# A nanobody against a lipocalin-like protein

The starting design is a 117-residue nanobody that sits mainly against the strands of a lipocalin-like domain-containing protein from Bacteroidota. Every structure and every effect on binding described here comes from computation, not experiment.

Target sequence: MLKSRYLLIPCVILMCACGIGTNDPIIGKWQVVKEVNKIKDAKIDTTTIKISNFTYNQFNFKTAKNLEITTKAKKSSYDYSINDRVLRFVADGKTTHYGIQKVDQDSLVLYREENWANTIRISSTLYFKKVE

Starting nanobody: QVQLQESGGGLVEAGGSLRLSCLGSGLTSSLLVVGWFRQAPGKEREFVASIIIASGSTNYADSVKGRFTISRDNAKNTVYLQMSSLKPEDTAVYYCAGVNSPFEDVWGQGTQVTVSS

Computed backbone of the complex, before any changes:
Amino acid sequence: MLKSRYLLIPCVILMCACGIGTNDPIIGKWQVVKEVNKIKDAKIDTTTIKISNFTYNQFNFKTAKNLEITTKAKKSSYDYSINDRVLRFVADGKTTHYGIQKVDQDSLVLYREENWANTIRISSTLYFKKVE
Amino acid sequence: QVQLQESGGGLVEAGGSLRLSCLGSGLTSSLLVVGWFRQAPGKEREFVASIIIASGSTNYADSVKGRFTISRDNAKNTVYLQMSSLKPEDTAVYYCAGVNSPFEDVWGQGTQVTVSS
Repeated sequence: MLKSRYLLIPCVILMCACGIGTNDPIIGKWQVVKEVNKIKDAKIDTTTIKISNFTYNQFNFKTAKNLEITTKAKKSSYDYSINDRVLRFVADGKTTHYGIQKVDQDSLVLYREENWANTIRISSTLYFKKVE
Repeated sequence: QVQLQESGGGLVEAGGSLRLSCLGSGLTSSLLVVGWFRQAPGKEREFVASIIIASGSTNYADSVKGRFTISRDNAKNTVYLQMSSLKPEDTAVYYCAGVNSPFEDVWGQGTQVTVSS
């Protein structure tokens, strides 16, 4: 009866070119739960707060390059990038960008600003929760 | 998706009047602000007027104050630009634009206004 012997298998340190993509906490589906909108010009400073618990108005970062945005009317897909905490994608031939003010496992906060002819500033802060 | 469609452009003599319409379709209750922009040949697009949908508050470029009036009819999902005392320098393509929640920019295709001297 042959007894088992220690088989020394050489441990080849594989330089794993593991393109384990970043496990970025932003990947996944996010539901908007609050919108804070500010519309400001020389005459007015209006703040509108909208609390949302809808099953729409979702951002789904499906992959490191694909973002789906779901509204009540439609679902749209974009190629996106993130550099220096700025989310960018092109919608309707125009670059759209959001500042990422917070992202962790449970929370995402995006900020966007629009200036109409340097006269009207429209800014929006979107608060998200991760979809369970 | 919200869509905006302009109408009412055309040829008009100087000193005349014209009313542009911007018809919104889709989820128009999500619009925060609607405005008019214009672009003359060889020039940058410029702001003309805006209306905040929730409050009805308006704003105008200095070049059109006192001559143009922006208004809304929520029952018809329509924003109007009433243009009066038109001048040749008002000749442009006029665009309706809006900011929609969750923060889509929406642009119409434009309507030509030509003011002859």

Residues are numbered sequentially along each chain, not by an antibody scheme. The binder's Val33, Phe37 and Val99 gather around target Trp116, while Leu32 and Ile52 lie against target Asn37 and Ile39. In CDR3, Ser101 hydrogen-bonds to target Glu35, and Phe103 rests on target Arg112 and Ser124.

Each mutant is made from, and compared with, the best design so far.

## CDR1 and CDR3

How does predicted affinity change with the CDR1 swap S29E?

Prediction: It rises, and the swap is kept. Ser29 has no lasting contact, whereas Glu29 lies against target Phe54 and makes a backbone hydrogen bond to target Lys50. A longer, negatively charged side chain plausibly suits this lysine-bearing surface, although no salt bridge appears.

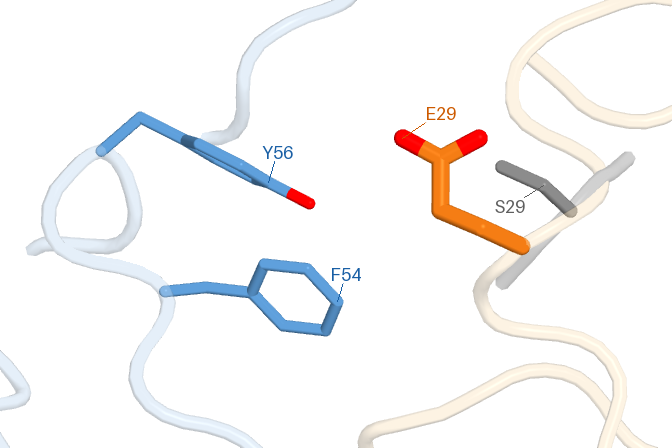
S29E near target Phe54 and Tyr56, with the old side chain gray, the new one orange and target residues blue. Dashes in these pictures mark polar contacts in a single prediction; a bond that most other predictions lack is treated as absent in the text.

What is the binding outcome of P102L with E104S, both in CDR3?

Prediction: Binding improves, and both swaps carry forward. Pro102 only grazes the target, but Leu102 packs against target Leu126 and forms a backbone hydrogen bond to Tyr98. Ser104 removes a negative charge from beside target Asp92, touches Lys94 and makes a backbone hydrogen bond to Thr96. Better packing and less repulsion could both contribute.

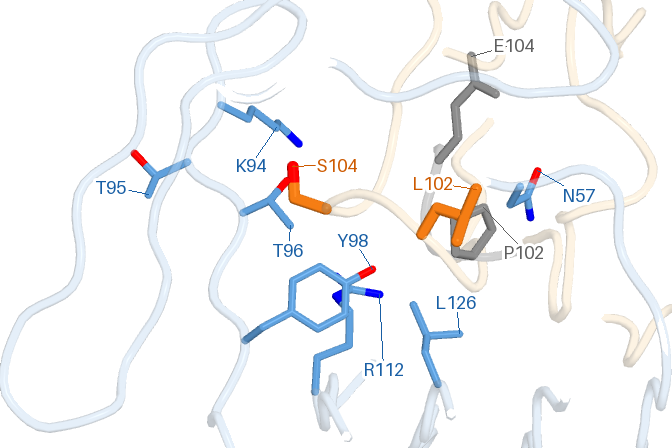
P102L and E104S with target Lys94, Thr96, Tyr98 and Leu126.

What do S30T in CDR1, A54G in CDR2 and S104F in CDR3 together do to binding?

Prediction: They impair it, and none is kept. Thr30 gains contact with target Phe54, and binder position 54 stays out of steady contact. Phe104 gives up serine's hold on target Lys94 and Thr96, only brushing Thr96 and Arg112. That poor exchange may explain the decline, but the swaps are not separated.

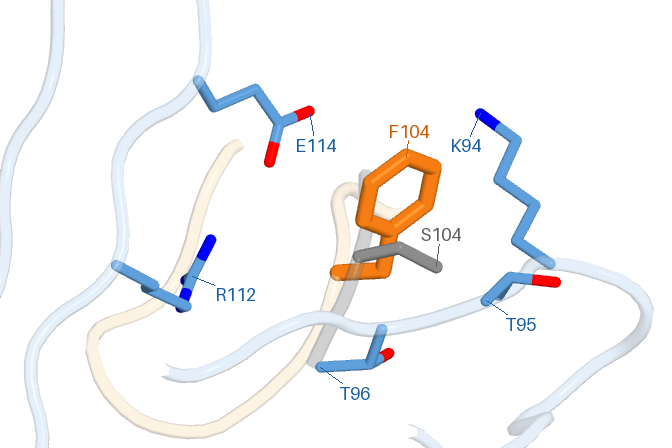
S104F beside target Lys94, Thr96 and Arg112.

## CDR3 and its neighbouring loops

Does S55D in CDR2, combined with F103R in CDR3, impair binding?

Prediction: Yes, severely, and the mutant is dropped. It has no reliable pose, so only the old contacts offer clues. Ser55 hardly reaches target Thr48, but Phe103 by now lies among target Ile69, Tyr78, Phe89 and Ala91. Arginine would bring a charge into that hydrophobic patch, near target Arg112, which makes it the likelier culprit.

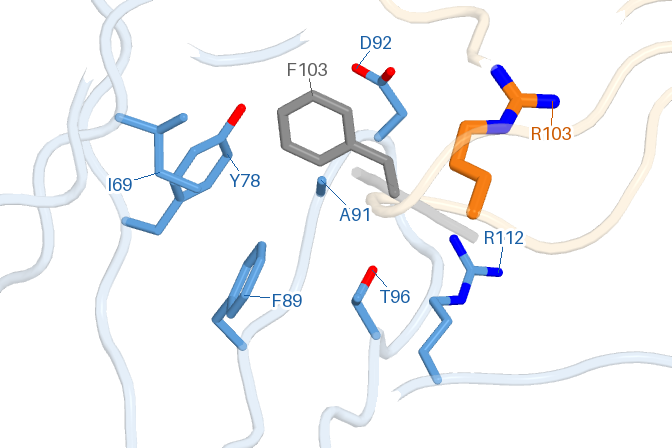
F103R with target Ile69, Tyr78, Phe89, Ala91 and Arg112.

Good or bad for binding: A97M, at the base of CDR3?

Prediction: Bad, so Ala97 stays. Both side chains pack against target Trp116, and methionine finds no new partner. Elsewhere, binder Asp62 loses a salt bridge to target Lys43, and binder Asn59 and Val99 lose contact with target Asp41 and Glu114, respectively. The extra bulk may nudge the surfaces apart.

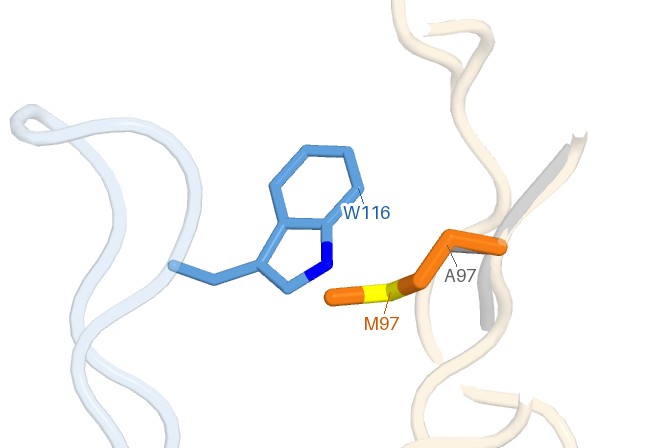
A97M next to target Trp116.

What happens to predicted affinity with E29D, A97M and F103L together?

Prediction: It falls, and the set is discarded. The pose shifts, and Leu103 leaves phenylalanine's hydrophobic patch for target Arg112, Glu113 and residues 122 to 124. Asp29 contacts target Lys50 and Phe54, where Glu29 has only been skimming Lys50 and Lys72. Met97 remains on target Trp116. Since A97M is unfavorable alone, this result cannot be pinned on either companion.

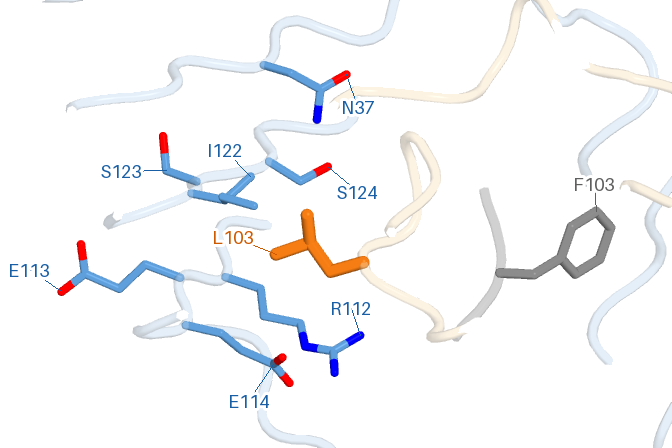
F103L near target Arg112, Glu113, Ile122 and Ser124, with the old binder laid onto the new pose.

How would you characterise binding after S30T, F103Y and S104F?

Prediction: It is impaired, and these swaps are left behind. Thr30 again reaches target Phe54, and Phe104 trades serine's contacts for target Ala91 and Arg112. Tyr103 loses most of phenylalanine's packing, keeping only a light touch on target Ile69 and Arg112. Its hydroxyl may fit the patch poorly, though the other two swaps also appear in an earlier unfavorable mutant.

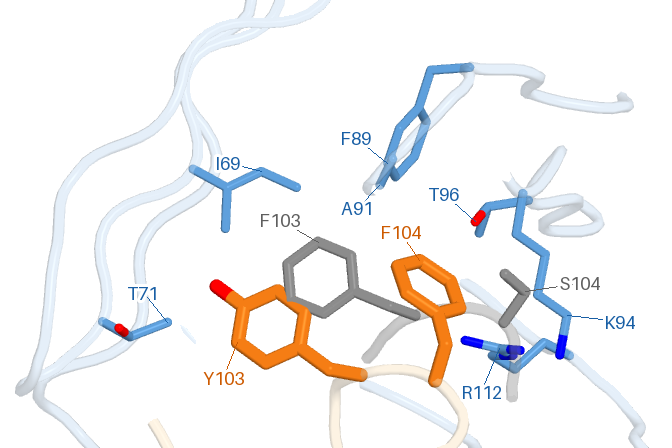
F103Y and S104F with target Ile69, Phe89, Ala91 and Arg112.

## Around target Lys50 and Phe54

What does E29Q in CDR1 do to binding?

Prediction: It weakens binding, so Glu29 stays. Gln29 makes a backbone hydrogen bond to target Lys50, which glutamate only skims, but binder Gln1, Leu27 and Val33 each lose a contact. The two side chains are similar in size, suggesting that the negative charge helps near target Lys50 and Lys72 even without close pairing.

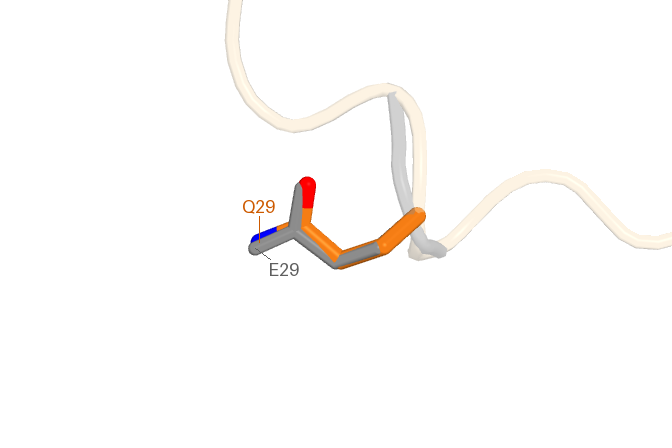
E29Q with the old binder laid onto the new pose and no target residue close enough to draw.

Do the CDR3 swaps N100F, S101Y and F103L together impair binding?

Prediction: No, they improve it, and this mutant becomes the best design so far. The pose shifts. Tyr101 exchanges serine's hydrogen bond to target Glu35 for packing against Phe54, Tyr56 and Thr71, an aromatic-rich surface that suits a ring. Leu103 moves from phenylalanine's patch to target Arg112, Glu114 and residues 122 to 124. Phe100 loses asparagine's backbone hydrogen bond to target Arg112 and has no stable partner. Binder Glu29 and Ser30 also settle against target Phe54. The credit belongs to the three swaps jointly.

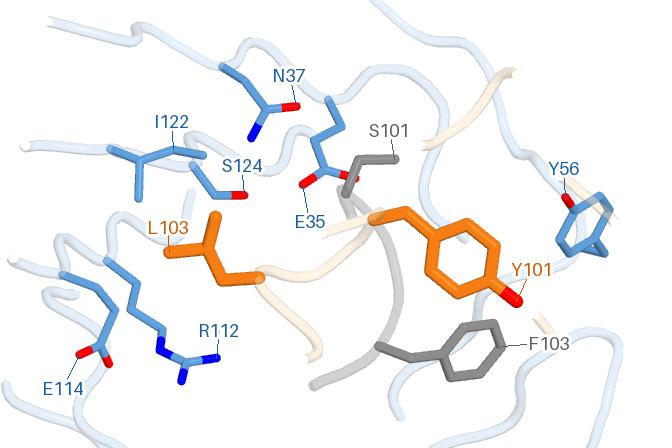
S101Y and F103L with target Tyr56, Arg112, Glu114 and Ile122, the old binder laid onto the new pose.

## Small residues facing target Trp116

Is S50T in CDR2 good or bad for binding?

Prediction: Neither, and Ser50 is retained. Like serine, threonine only brushes target Trp116, Thr119 and Ile120, adding a faint contact with Asp41. Small gains and losses elsewhere appear to cancel, so the extra methyl seems to be tolerated.

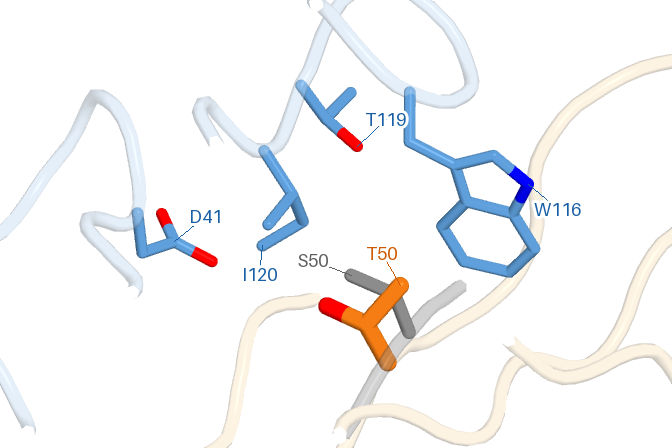
S50T near target Asp41, Trp116, Thr119 and Ile120.

How does predicted affinity respond to S30F and L31N in CDR1 with G98W in CDR3?

Prediction: It falls sharply, and the mutant is rejected. No dependable pose emerges. Before the swaps, Ser30 rests on target Phe54, Leu31 grazes target Lys50, and Gly98 lies at the edge of target Trp116. Two large rings replacing small residues could crowd the interface, but that cannot be confirmed without a pose.

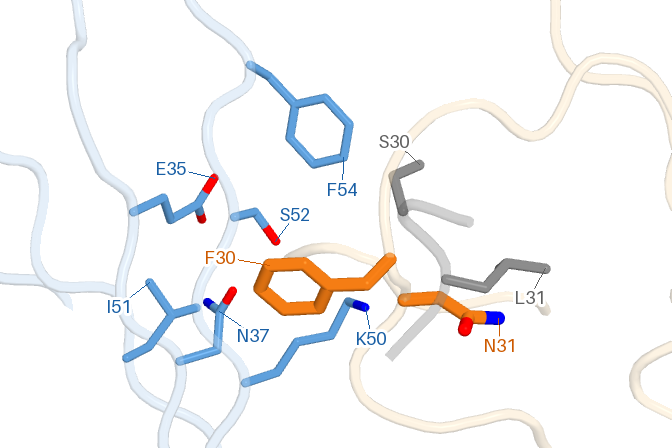
S30F and L31N near target Asn37, Lys50 and Phe54, with the mutant laid onto the earlier design's pose.

What is the binding outcome of G35K in CDR1 with G98E and Y101D in CDR3?

Prediction: Binding is greatly impaired, and nothing carries forward. The nanobody adopts a different pose. In place of two glycines that skim target Trp116, Lys35 and Glu98 form salt bridges with target Glu114 and Lys50, respectively. Asp101, however, abandons tyrosine's packing and sits near the like charge of target Glu35. The new bridges apparently cannot make up for what is disrupted.

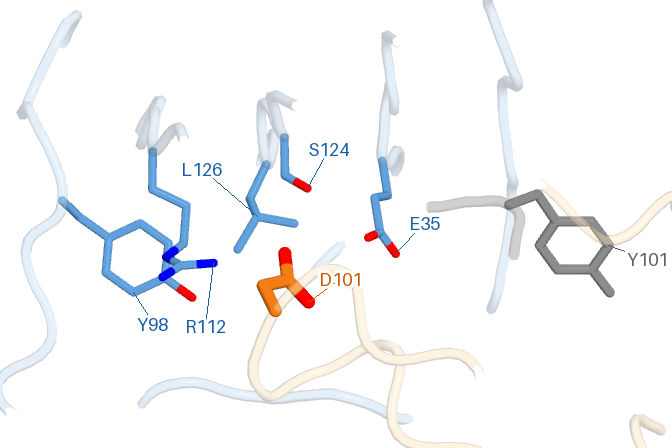
Y101D near target Glu35 and Arg112, with the old binder laid onto the new pose.

## CDR3 position 102 and its neighbours

What effect do S50Y in CDR2 and L102K and L103I in CDR3 have on binding?

Prediction: They impair it severely and are not kept. The mutant cannot be placed with confidence. Leu102 had packed against target Leu126, with backbone hydrogen bonds to Glu35 and Arg112, and lysine puts a charge there. Ile103 reshapes a side chain with several partners, while Tyr50 adds bulk near target Trp116. Any of these could be responsible.

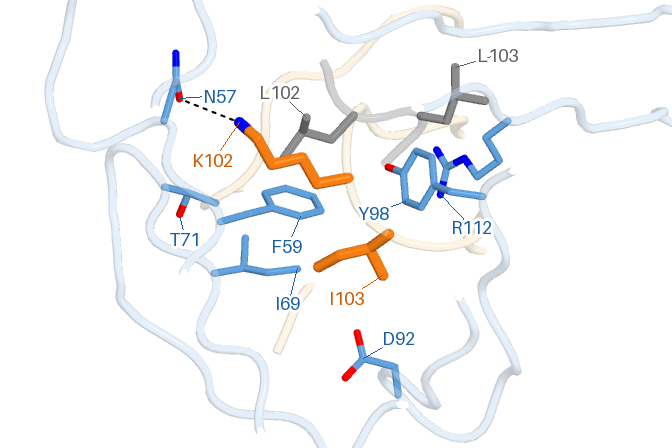
L102K and L103I with target Phe59, Ile69, Tyr98 and Arg112.

Does L102A alone impair binding?

Prediction: Yes, by a large margin, so Leu102 stays. Ala102 keeps the backbone hydrogen bond to target Arg112 but loses the one to Glu35 and the packing against Leu126. Binder Ile52 and Ser55 also let go of target Thr48. A methyl group is probably too short to anchor the loop.

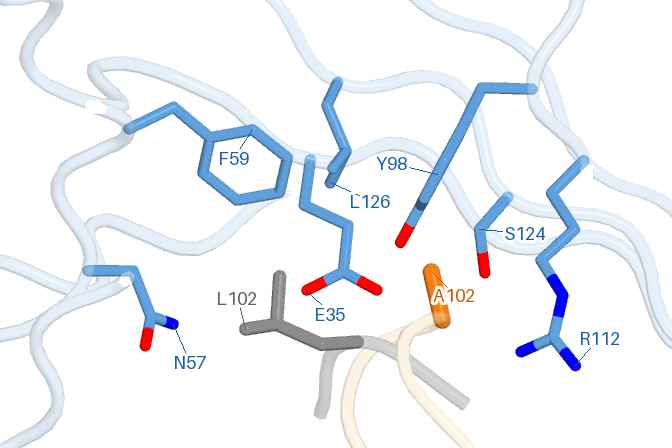
L102A with target Glu35, Arg112 and Leu126.

Good or bad for binding: L102I?

Prediction: Very bad, and leucine is retained. The pose shifts, and Ile102 touches target Ile69 in place of Leu126, without either backbone hydrogen bond. Binder Glu29 also loses target Lys50 and Phe54. Isoleucine matches leucine in size but branches nearer the backbone, so shape appears to matter as well as hydrophobicity.

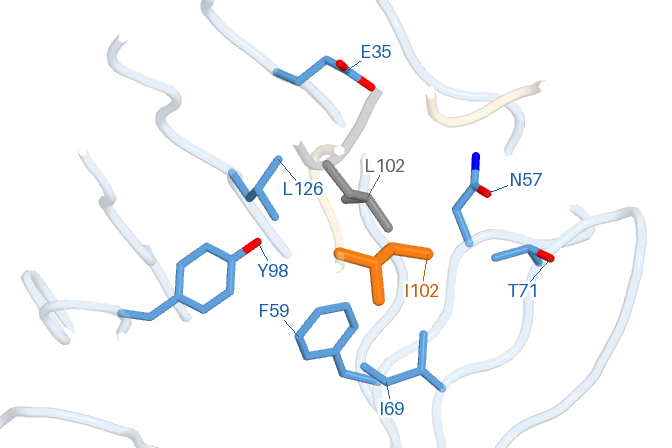
L102I with target Glu35, Ile69 and Leu126.

## The interface as a whole

The best design overall carries S29E, N100F, S101Y, P102L, F103L and E104S. It has a confidently modelled interface and is predicted to bind far better than the start.

Final nanobody: QVQLQESGGGLVEAGGSLRLSCLGSGLTESLLVVGWFRQAPGKEREFVASIIIASGSTNYADSVKGRFTISRDNAKNTVYLQMSSLKPEDTAVYYCAGVFYLLSDVWGQGTQVTVSS

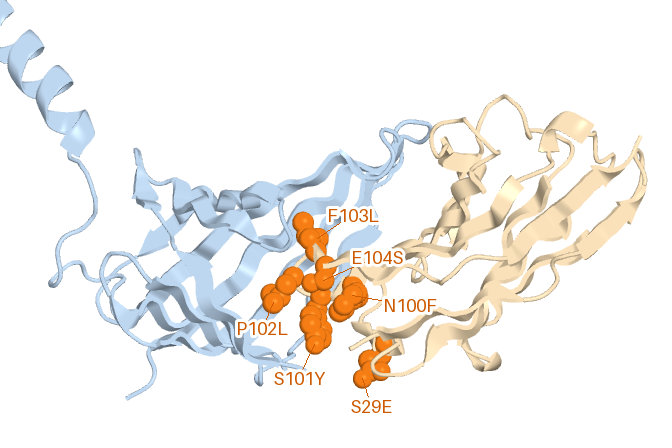
The final complex, with the target pale blue, the binder pale orange and side chains that differ from the start as orange spheres.

For this target, the predictions favor an interface built around CDR3. The clearest preference is leucine at binder position 102, against target Leu126, with backbone hydrogen bonds to Glu35 and Arg112. As a set with Phe100, they also favor an aromatic residue at 101 against target Phe54 and Tyr56, and leucine at 103 beside target Arg112 and Ile122. Glutamate suits binder position 29 near target Lys50, and small, neutral serine is favored at 104 in combination with Leu102. Binder Val33, Phe37 and Val99 supply hydrophobic packing around target Trp116 in both the starting and final designs.

The predictions argue against shortening or rebranching Leu102, neutralising Glu29, or enlarging Ala97 to methionine. Less certainly, because these swaps come only in groups, they discourage charges at binder positions 101 to 103, phenylalanine at 104, and bulky or charged replacements for the glycines facing target Trp116.